The target was the bacterial Stage V sporulation protein S.

Target sequence: MEILKVSSKSNPNKVAGAIAGVISKNEQVELQAIGAGAVNQAVKAVAIASRFLREQGTKVYMVPGFVEIQIGEEMRTGITIKIVSEKDEIK

Starting minibinder: HRSFAEALDLFLSTDDPKVGLRYLRELLEASEESGDDSDEARRMRRALRELIRLWAAQIAADEAAAQ

Predicted complex (target, then binder):
């Protein structure tokens, strides 16, 4: 499982390339984003990667989730996006 | 009419998460109107609905922190 942390400054094309690379090697990937700007970049990356992988004959889908992280006395809620290829689907 | 490719290009051209979320909602609505009832399409729509909900919550949290 590869974990990719995405920020509001991340380049969606580069993140998409990383997603596609991991999936093409039959590995799993999860994106983590905190804040709306980071989520925007993460979803762009997923969209780009999904389109590219489908053109390569690989179907993927996303499983959105969230995680709460306590930093000091503050709680931060982040979004996770797990990318699952059709062949890695668990029955 | 607007193709998925055109909608994706517009989505990728914006840095405003509110605009991006709006385009994602439009994509979900188009999928629902398509009538595609395959398991793949249903799974995609379920994932989009969850993502939209989580994304909207992030926007709301960011706005509350900014005020």
């Amino acid at each position: 499982m590869e974990i990719l942390k995405v920020s509001s400054k991340s380049n969606p094309n580069k993140v998409a390339g990383a997603i596609a690379g991991v999936i093409s090697k039959n590995e799993q990937v999860e994106l983590q984003a905190i804040g709306a700007g980071a989520v925007n970049q993460a979803v762009k990356a997923v969209a780009i990667a999904s389109r590219f992988l489908r053109e390569q004959g690989t179907k993927v889908y996303m499983v959105p989730g969230f995680v709460e992280i306590q930093i000091g006395e503050e709680m931060r809620t982040g979004i996770t996006i797990k990318i699952v290829s059709e062949k890695d689907e668990i029955k | 009419h607007r193709s998925f490719a055109e909608a994706l290009d517009l989505f990728l051209s914006t840095d405003d998460p509110k605009v991006g979320l709006r385009y994602l909602r439009e994509l979900l609505e188009a999928s629902e109107e398509s009538g595609d009832d395959s398991d793949e399409a249903r799974r995609m729509r379920r994932a989009l609905r969850e993502l939209i909900r989580l994304w909207a919550a992030q926007i709301a949290a960011d706005e509350a922190a900014a005020q």

Every structure and every effect on binding described here was computed, and none was measured.

The first step made two edits to the binder, Ala7Val and Gln58Met. Ala7, in helix 1, had no lasting contact with the target. Gln58, in helix 3, hydrogen-bonded to the backbone of target Gly35 and Thr77 and lay against Gly35, Ala36 and Ile79. With both edits made, the binder was predicted to grip more tightly, and it became the template, the best design so far and the basis for further edits. Val7 also stayed clear of the target, while Met58 gave up the hydrogen bonds and added contact with target Gly78. Elsewhere, binder Thr14 gained a backbone hydrogen bond to target Asn40, and binder Arg43 a salt bridge to target Glu86. This step alone could not assign the credit to either edit.

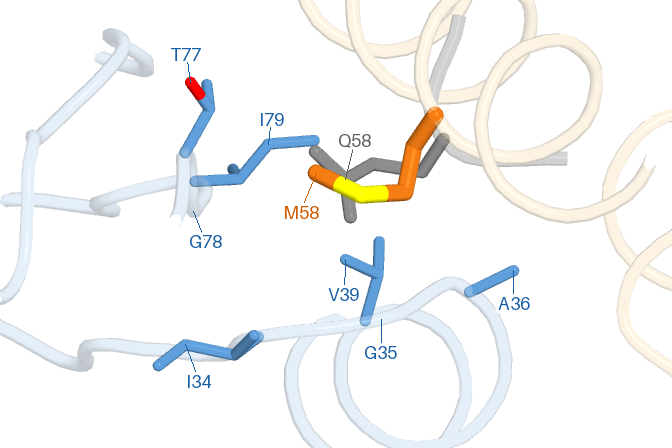
Gln58Met, with the old side chain in gray, the new one in orange and target residues including Gly35, Ala36, Thr77 and Ile79 in blue. Dashes in these pictures mark polar contacts in a single prediction; a bond that most other predictions lack is treated as absent in the text.

Phe11Asp replaced a helix 1 ring that rested on target Val43 and Lys44. For predicted binding, the edit was highly detrimental, and it was dropped. Asp11 only grazed Lys44, although binder Phe4 now reached target Met62. An acid beside a lysine can look attractive, but much of a lysine side chain is hydrocarbon. The ring probably covered that stretch and the neighbouring valine in a way that a short, charged group could not.

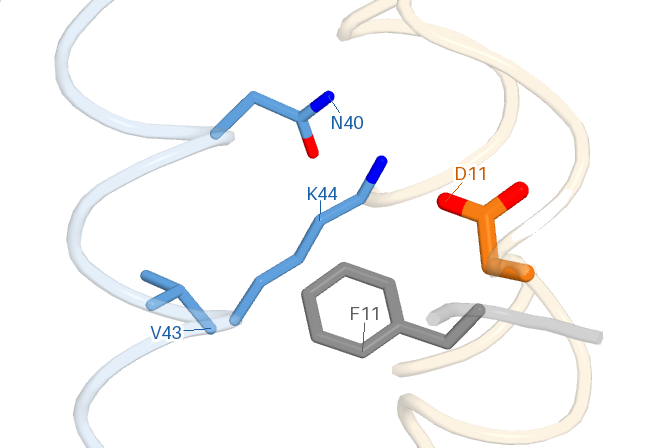
Phe11Asp beside target Asn40, Val43 and Lys44.

Ser3Thr changed a loop residue near the binder's N-terminus that had no regular partner on the target. So edited, the binder was expected to bind about as strongly as the template, which kept its serine. Thr3 found no partner either, so its extra methyl group presumably had little to act on.

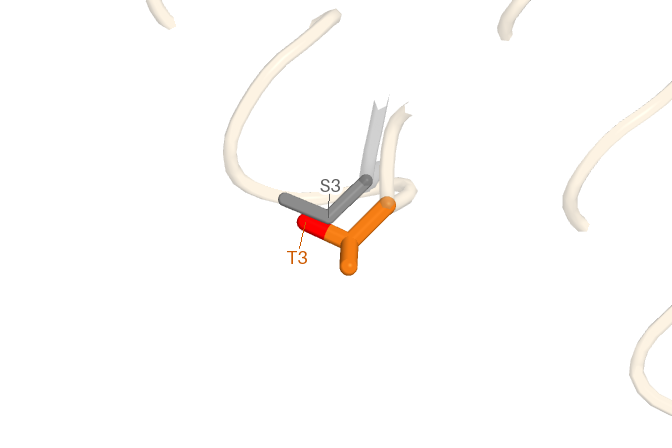
Ser3Thr, with no target residue near enough to be drawn.

Met58His exchanged the methionine lying against target Gly35, Ala36, Gly78 and Ile79. Modelled binding strength was far lower than for the template, and the edit was discarded. His58 hydrogen-bonded to the backbone of target Gly35 and Thr77 and still touched Gly78 and Ile79, but it lost Ala36. A rigid ring may have fitted this site less well than a flexible chain, despite the added hydrogen bonds.

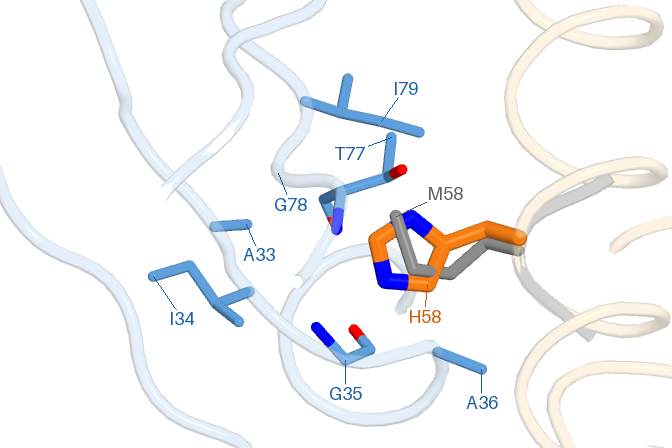
Met58His among target Gly35, Ala36, Thr77, Gly78 and Ile79.

The next step paired Asp9Tyr in helix 1 with Leu51Val in helix 3. Asp9 had brushed target Arg51, while Leu51 sat on the nonpolar patch formed by target Val43, Met62 and Pro64. The computed verdict was reduced binding, so neither edit was kept. Tyr9 made no sustained contact, and Val51 held Met62 and Pro64 but fell short of Val43. New hydrogen bonds from binder Asp15 to target Asn40 and from binder Trp55 to target Ala36 did not make up the difference. Valine's shorter reach was a plausible cause, though the edits were not tested apart.

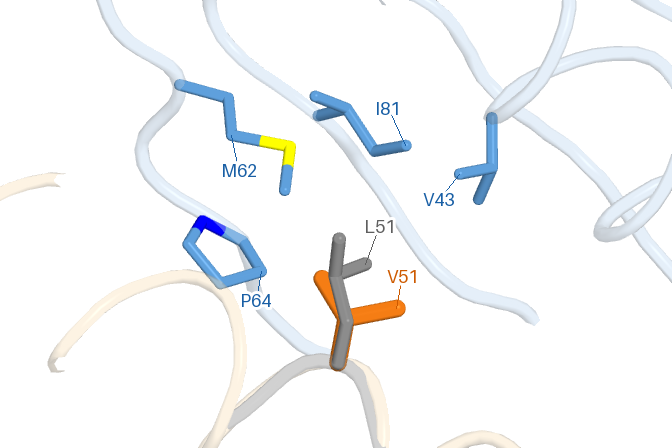
Leu51Val with target Val43, Met62, Pro64 and Ile81.

Leu12Lys altered a helix 1 leucine that nestled against target Lys44 and Ile48 and made a backbone hydrogen bond to Lys44. Once this edit was made, the predicted grip was much looser, and the template stood. The variant could not be placed reliably on the target, leaving no new contacts to read. A positive charge was probably unwelcome beside nonpolar Ile48, with target Lys44 and Arg51 close by.

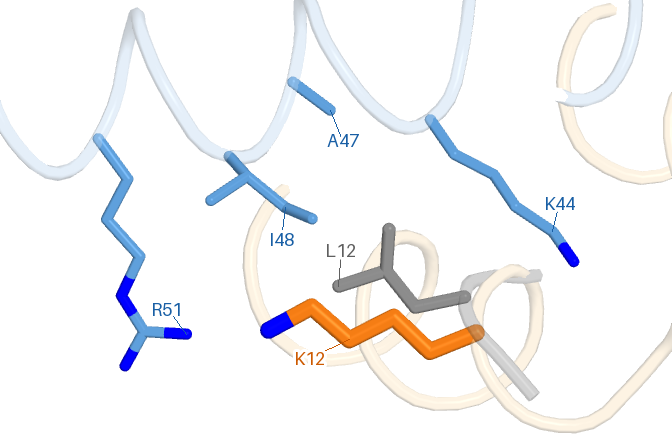
Leu12Lys near target Lys44, Ala47, Ile48 and Arg51.

Leu12Ala trimmed the same leucine, which had spanned target Lys44 and Ile48, to a methyl group. The edit was strongly detrimental to modelled binding and was set aside. Again no dependable bound arrangement emerged. Since alanine is uncharged and favors helices, the result suggested that the leucine's nonpolar bulk mattered in itself.

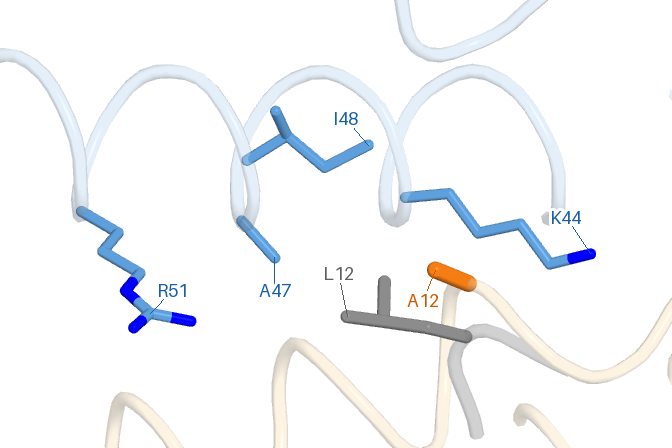
Leu12Ala facing target Lys44, Ala47, Ile48 and Arg51.

Leu12Arg put a long, basic side chain where the leucine met target Lys44 and Ile48. Edited this way, the binder was expected to bind far less strongly, so leucine stayed. Where the variant would sit on the target was uncertain. As with lysine, length apparently could not compensate for bringing positive charge to a greasy spot flanked by basic residues.

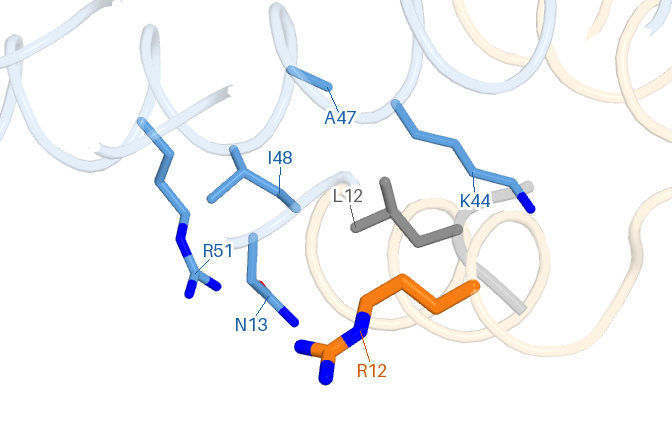
Leu12Arg with target Asn13, Lys44, Ile48 and Arg51.

Leu12Ile offered target Lys44 and Ile48 an isomer of the leucine they had touched. Predicted binding strength was lower than for the template, and the edit was not adopted. Ile12 contacted target Ala47 and Ile48 but lost both the packing and the hydrogen bond with Lys44, while binder Asp15 gained a backbone hydrogen bond to target Asn40. Isoleucine branches closer to the backbone than leucine does, so the site seemed sensitive to shape even at equal size.

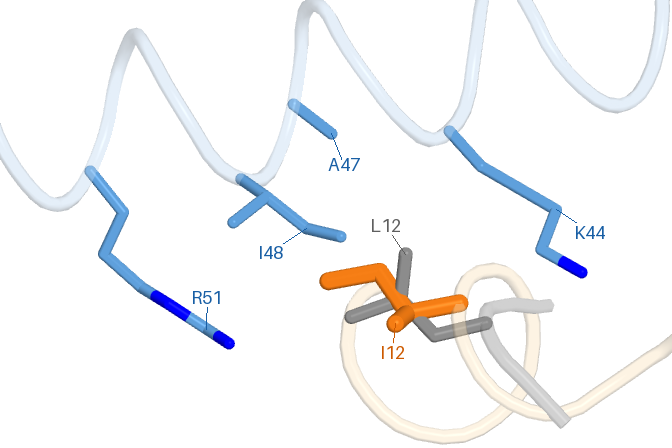
Leu12Ile alongside target Lys44, Ala47, Ile48 and Arg51.

Leu12Tyr substituted an aromatic ring for the leucine bridging target Lys44 and Ile48. The verdict was greatly reduced binding in the prediction, and the template was unchanged. Tyr12 retained only Ile48, although binder Trp55 picked up a hydrogen bond to the backbone of target Ala36. The long, flat ring probably could not settle against both partners as leucine had.

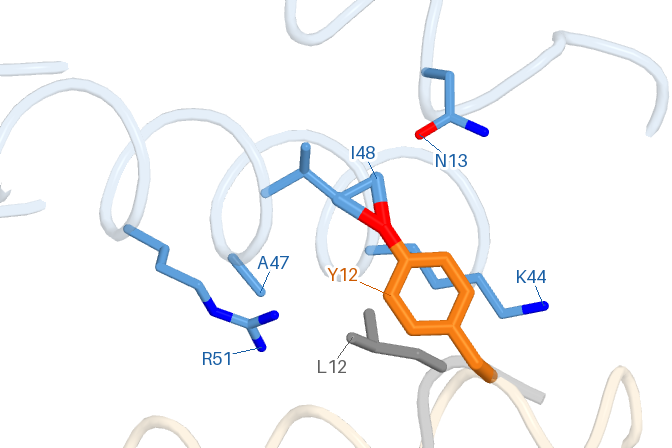
Leu12Tyr amid target Asn13, Lys44, Ile48 and Arg51.

Met58Gln returned the starting residue to the place where methionine touched target Gly35, Ala36, Gly78 and Ile79. With this edit made, the binder was predicted to hold on more tightly, and it became the new template. Gln58 recovered its hydrogen bonds to the backbone of target Gly35 and Thr77 and, unlike histidine, stayed against Ala36. A flexible chain ending in an amide apparently supplied both fit and bonding. Binder Asp15 also gained a backbone hydrogen bond to target Asn40, binder Pro17 reached target Gly37, and binder Trp55 lost touch with target Ala36.

This template differed from the start only by Ala7Val, so the earlier gain could now be traced to the valine. Direct contacts did not explain its benefit, which may have come from packing within the binder.

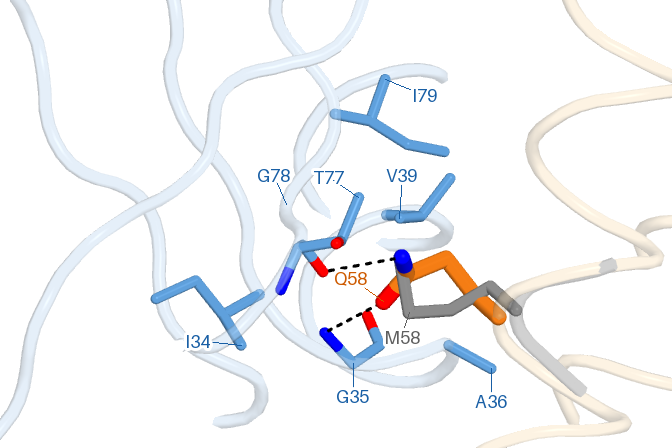
Met58Gln beside target Gly35, Ala36, Thr77 and Ile79.

Ile59Met changed a helix 3 residue that just skimmed target Ala36. For predicted binding, the edit was essentially neutral, and isoleucine was retained. Met59 leaned more fully on Ala36, but this small contact probably buried too little extra surface to matter.

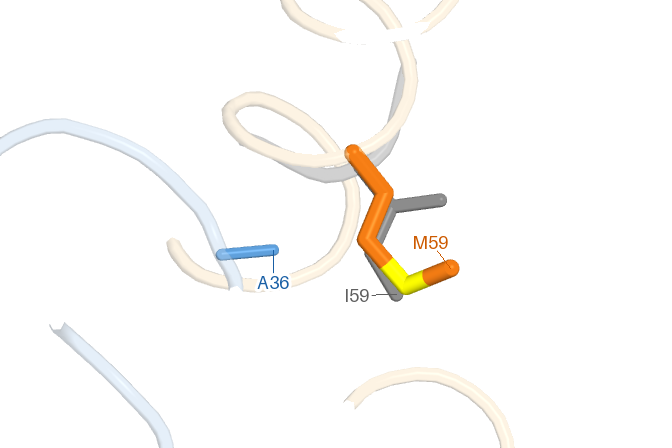
Ile59Met next to target Ala36.

Leu54Ala and Asp62Glu were made together in helix 3. Leu54 had covered target Pro64, Gly65, Phe66 and Ile79, and Asp62 had hydrogen-bonded to the backbone of target Ala36. With these edits, the binder was expected to bind much less strongly, and both were dropped. Ala54 reached only Phe66 and Ile79, whereas Glu62 kept the hydrogen bond and added packing against target Gly35 and Ala36. Other contacts shifted too: binder Trp55 left target Val43 for Ala36, binder Leu24 met Val43, and binder Pro17 and Gln58 lost target Gly37 and Ala36, respectively. Reduced nonpolar cover over the target's strands was a likely explanation, but the glutamate could have contributed.

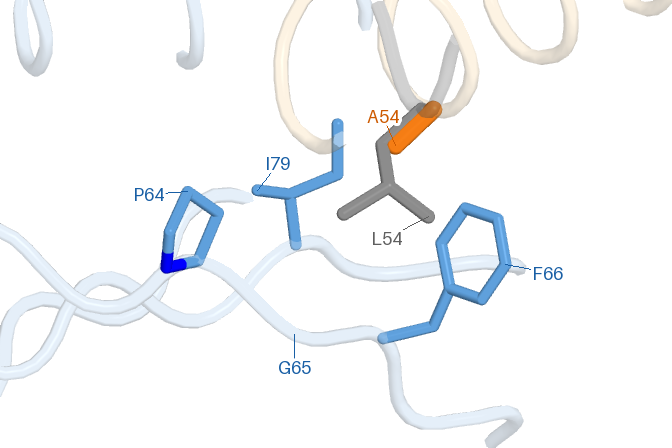
Leu54Ala over target Pro64, Gly65, Phe66 and Ile79.

Trp55Gln replaced a large helix 3 ring that lay across target Val39, Asn40 and Val43. Computed binding strength was higher than for the template, and the variant took over that role. Gln55 hydrogen-bonded to the backbone of target Ala36 and fitted against Ala36 and Val39. Binder Leu51 additionally reached target Ile81, while binder Asp15 lost its hydrogen bond to target Asn40. The slimmer side chain may have satisfied an exposed backbone group while letting helix 3 seat more snugly.

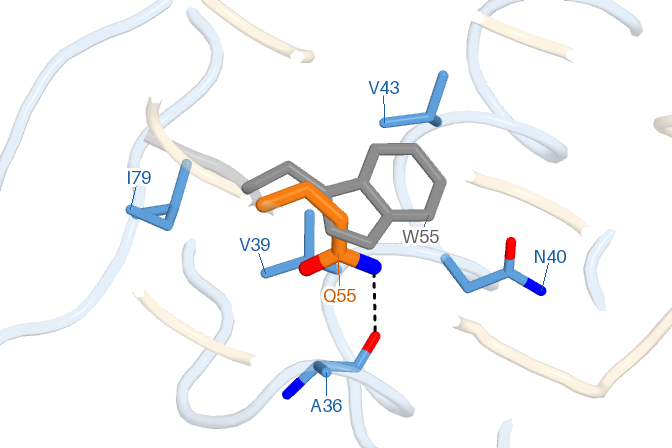
Trp55Gln with target Ala36, Val39, Asn40 and Val43.

Gly20Gln added a side chain in helix 2, where glycine had made only glancing contact with target Asn40. The modelled verdict was sharply reduced binding, so glycine remained. No trustworthy complex was obtained. The glycine probably left room for the two proteins to approach, and a glutamine there may have crowded Asn40 or the binder's own neighbouring residues.

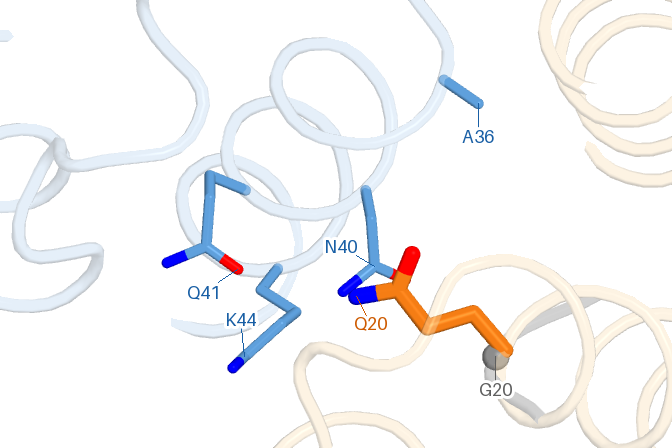
Gly20Gln laid onto the earlier design's pose, with target Ala36, Asn40, Gln41 and Lys44.

Another step combined Leu8Phe in helix 1 with Glu50Ile in helix 3. Leu8 had lightly touched target Ala47 and Arg51, and Glu50 had rested on target Pro64. Once both edits were made, the predicted grip was about as tight as the template's, and neither was carried forward. Phe8 made fuller contact with Ala47 and Arg51, and Ile50 stayed on Pro64. Both positions may have been tolerant, or opposing effects may have cancelled.

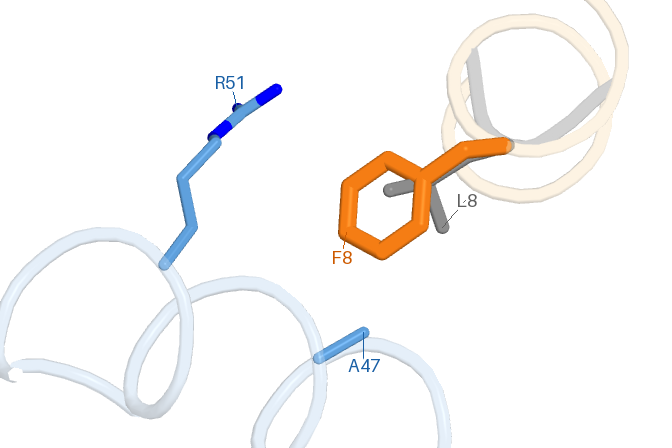
Leu8Phe beside target Ala47 and Arg51.

Pro17Ala removed a helix 2 proline that sat against target Ala36 and Gly37. The edit was roughly neutral for computed binding, and the template kept proline. Ala17 held on to Ala36 alone, and binder Leu12 lost its backbone hydrogen bond to target Lys44. Neither lost contact seemed essential, which hinted that Leu12 contributed mainly through its side chain.

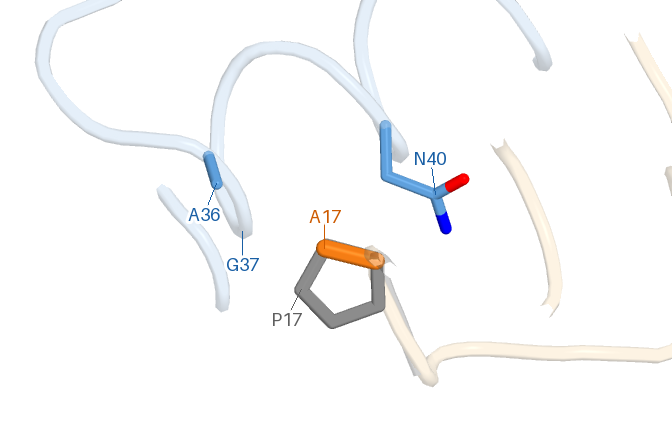
Pro17Ala near target Ala36, Gly37 and Asn40.

Leu8Lys was paired with Arg43Thr. Leu8 had been at the fringe of target Ala47 and Arg51, while Arg43, in helix 3, lay against target Tyr61 and formed a salt bridge with target Glu89. Thus edited, the binder was predicted to bind far more weakly, and the pair was rejected. Its placement was too uncertain to yield contacts. Lys8 might have been repelled by target Arg51 or unsettled the binder's fold, and threonine could not have kept the salt bridge, but these possibilities were not separated.

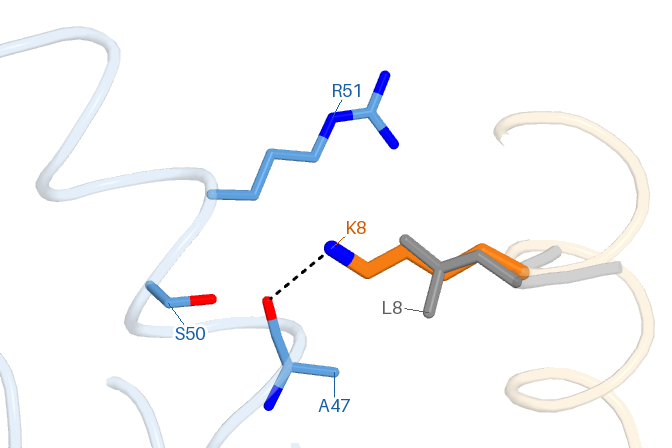
Leu8Lys with target Ala47, Ser50 and Arg51.

Glu40Val changed a helix 3 glutamate that formed a salt bridge with target Arg54 and touched target Lys59 and Tyr61. Predicted binding strength seemed level with the template's, and glutamate stayed. Val40 kept only the Tyr61 contact. The salt bridge was probably worth little overall, as is common where water competes for both charges.

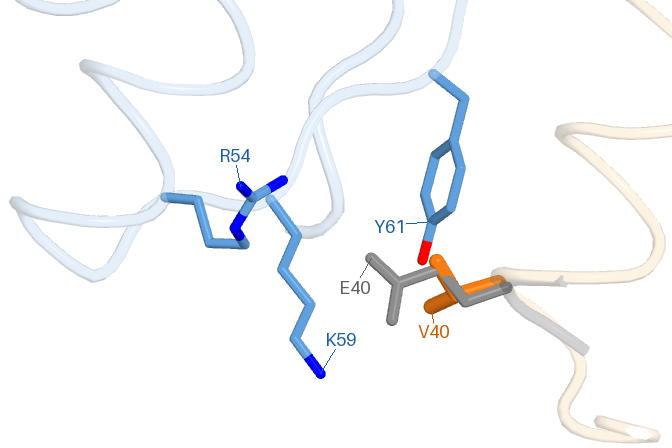
Glu40Val facing target Arg54, Lys59 and Tyr61.

The best design overall carried Ala7Val and Trp55Gln, with Gln58 as in the starting sequence, and it was predicted to bind far better than the start.

Best design: HRSFAEVLDLFLSTDDPKVGLRYLRELLEASEESGDDSDEARRMRRALRELIRLQAAQIAADEAAAQ

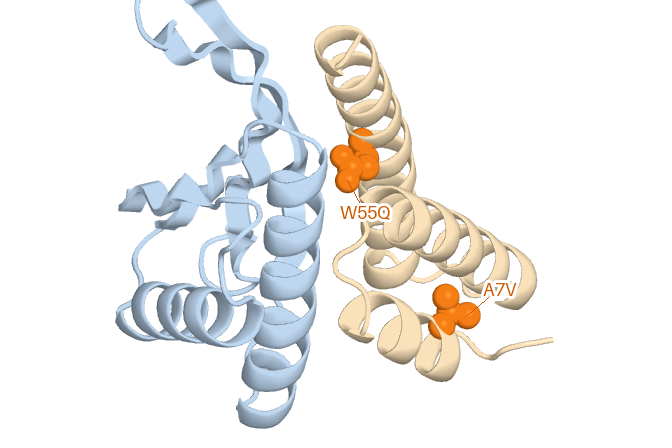
The whole final complex, with the target in pale blue, the binder in pale orange and the side chains that differ from the start as orange spheres.

Against this target, the predictions favored closely fitted nonpolar side chains on the helix bearing Val43, Lys44 and Ile48. Binder position 11 did much better with phenylalanine than with aspartate, and position 12 preferred leucine to every replacement tried, even isoleucine. Binder Leu51 and Leu54 extended this nonpolar contact over target Met62, Pro64, Phe66 and Ile79, although the case for their size came from paired edits. Near the backbone of target Gly35, Ala36 and Thr77, the predictions favored flexible hydrogen-bonding side chains, with glutamine at binder positions 55 and 58. Away from direct contact, valine was preferred to alanine at binder position 7.

The same predictions argued against charge at binder positions 11 and 12, against the rings tried at 12, 55 and 58, and against filling the space left by Gly20. The edits at binder positions 3, 17, 40 and 59 made little difference, so an added or lost contact was not by itself a guide to predicted affinity.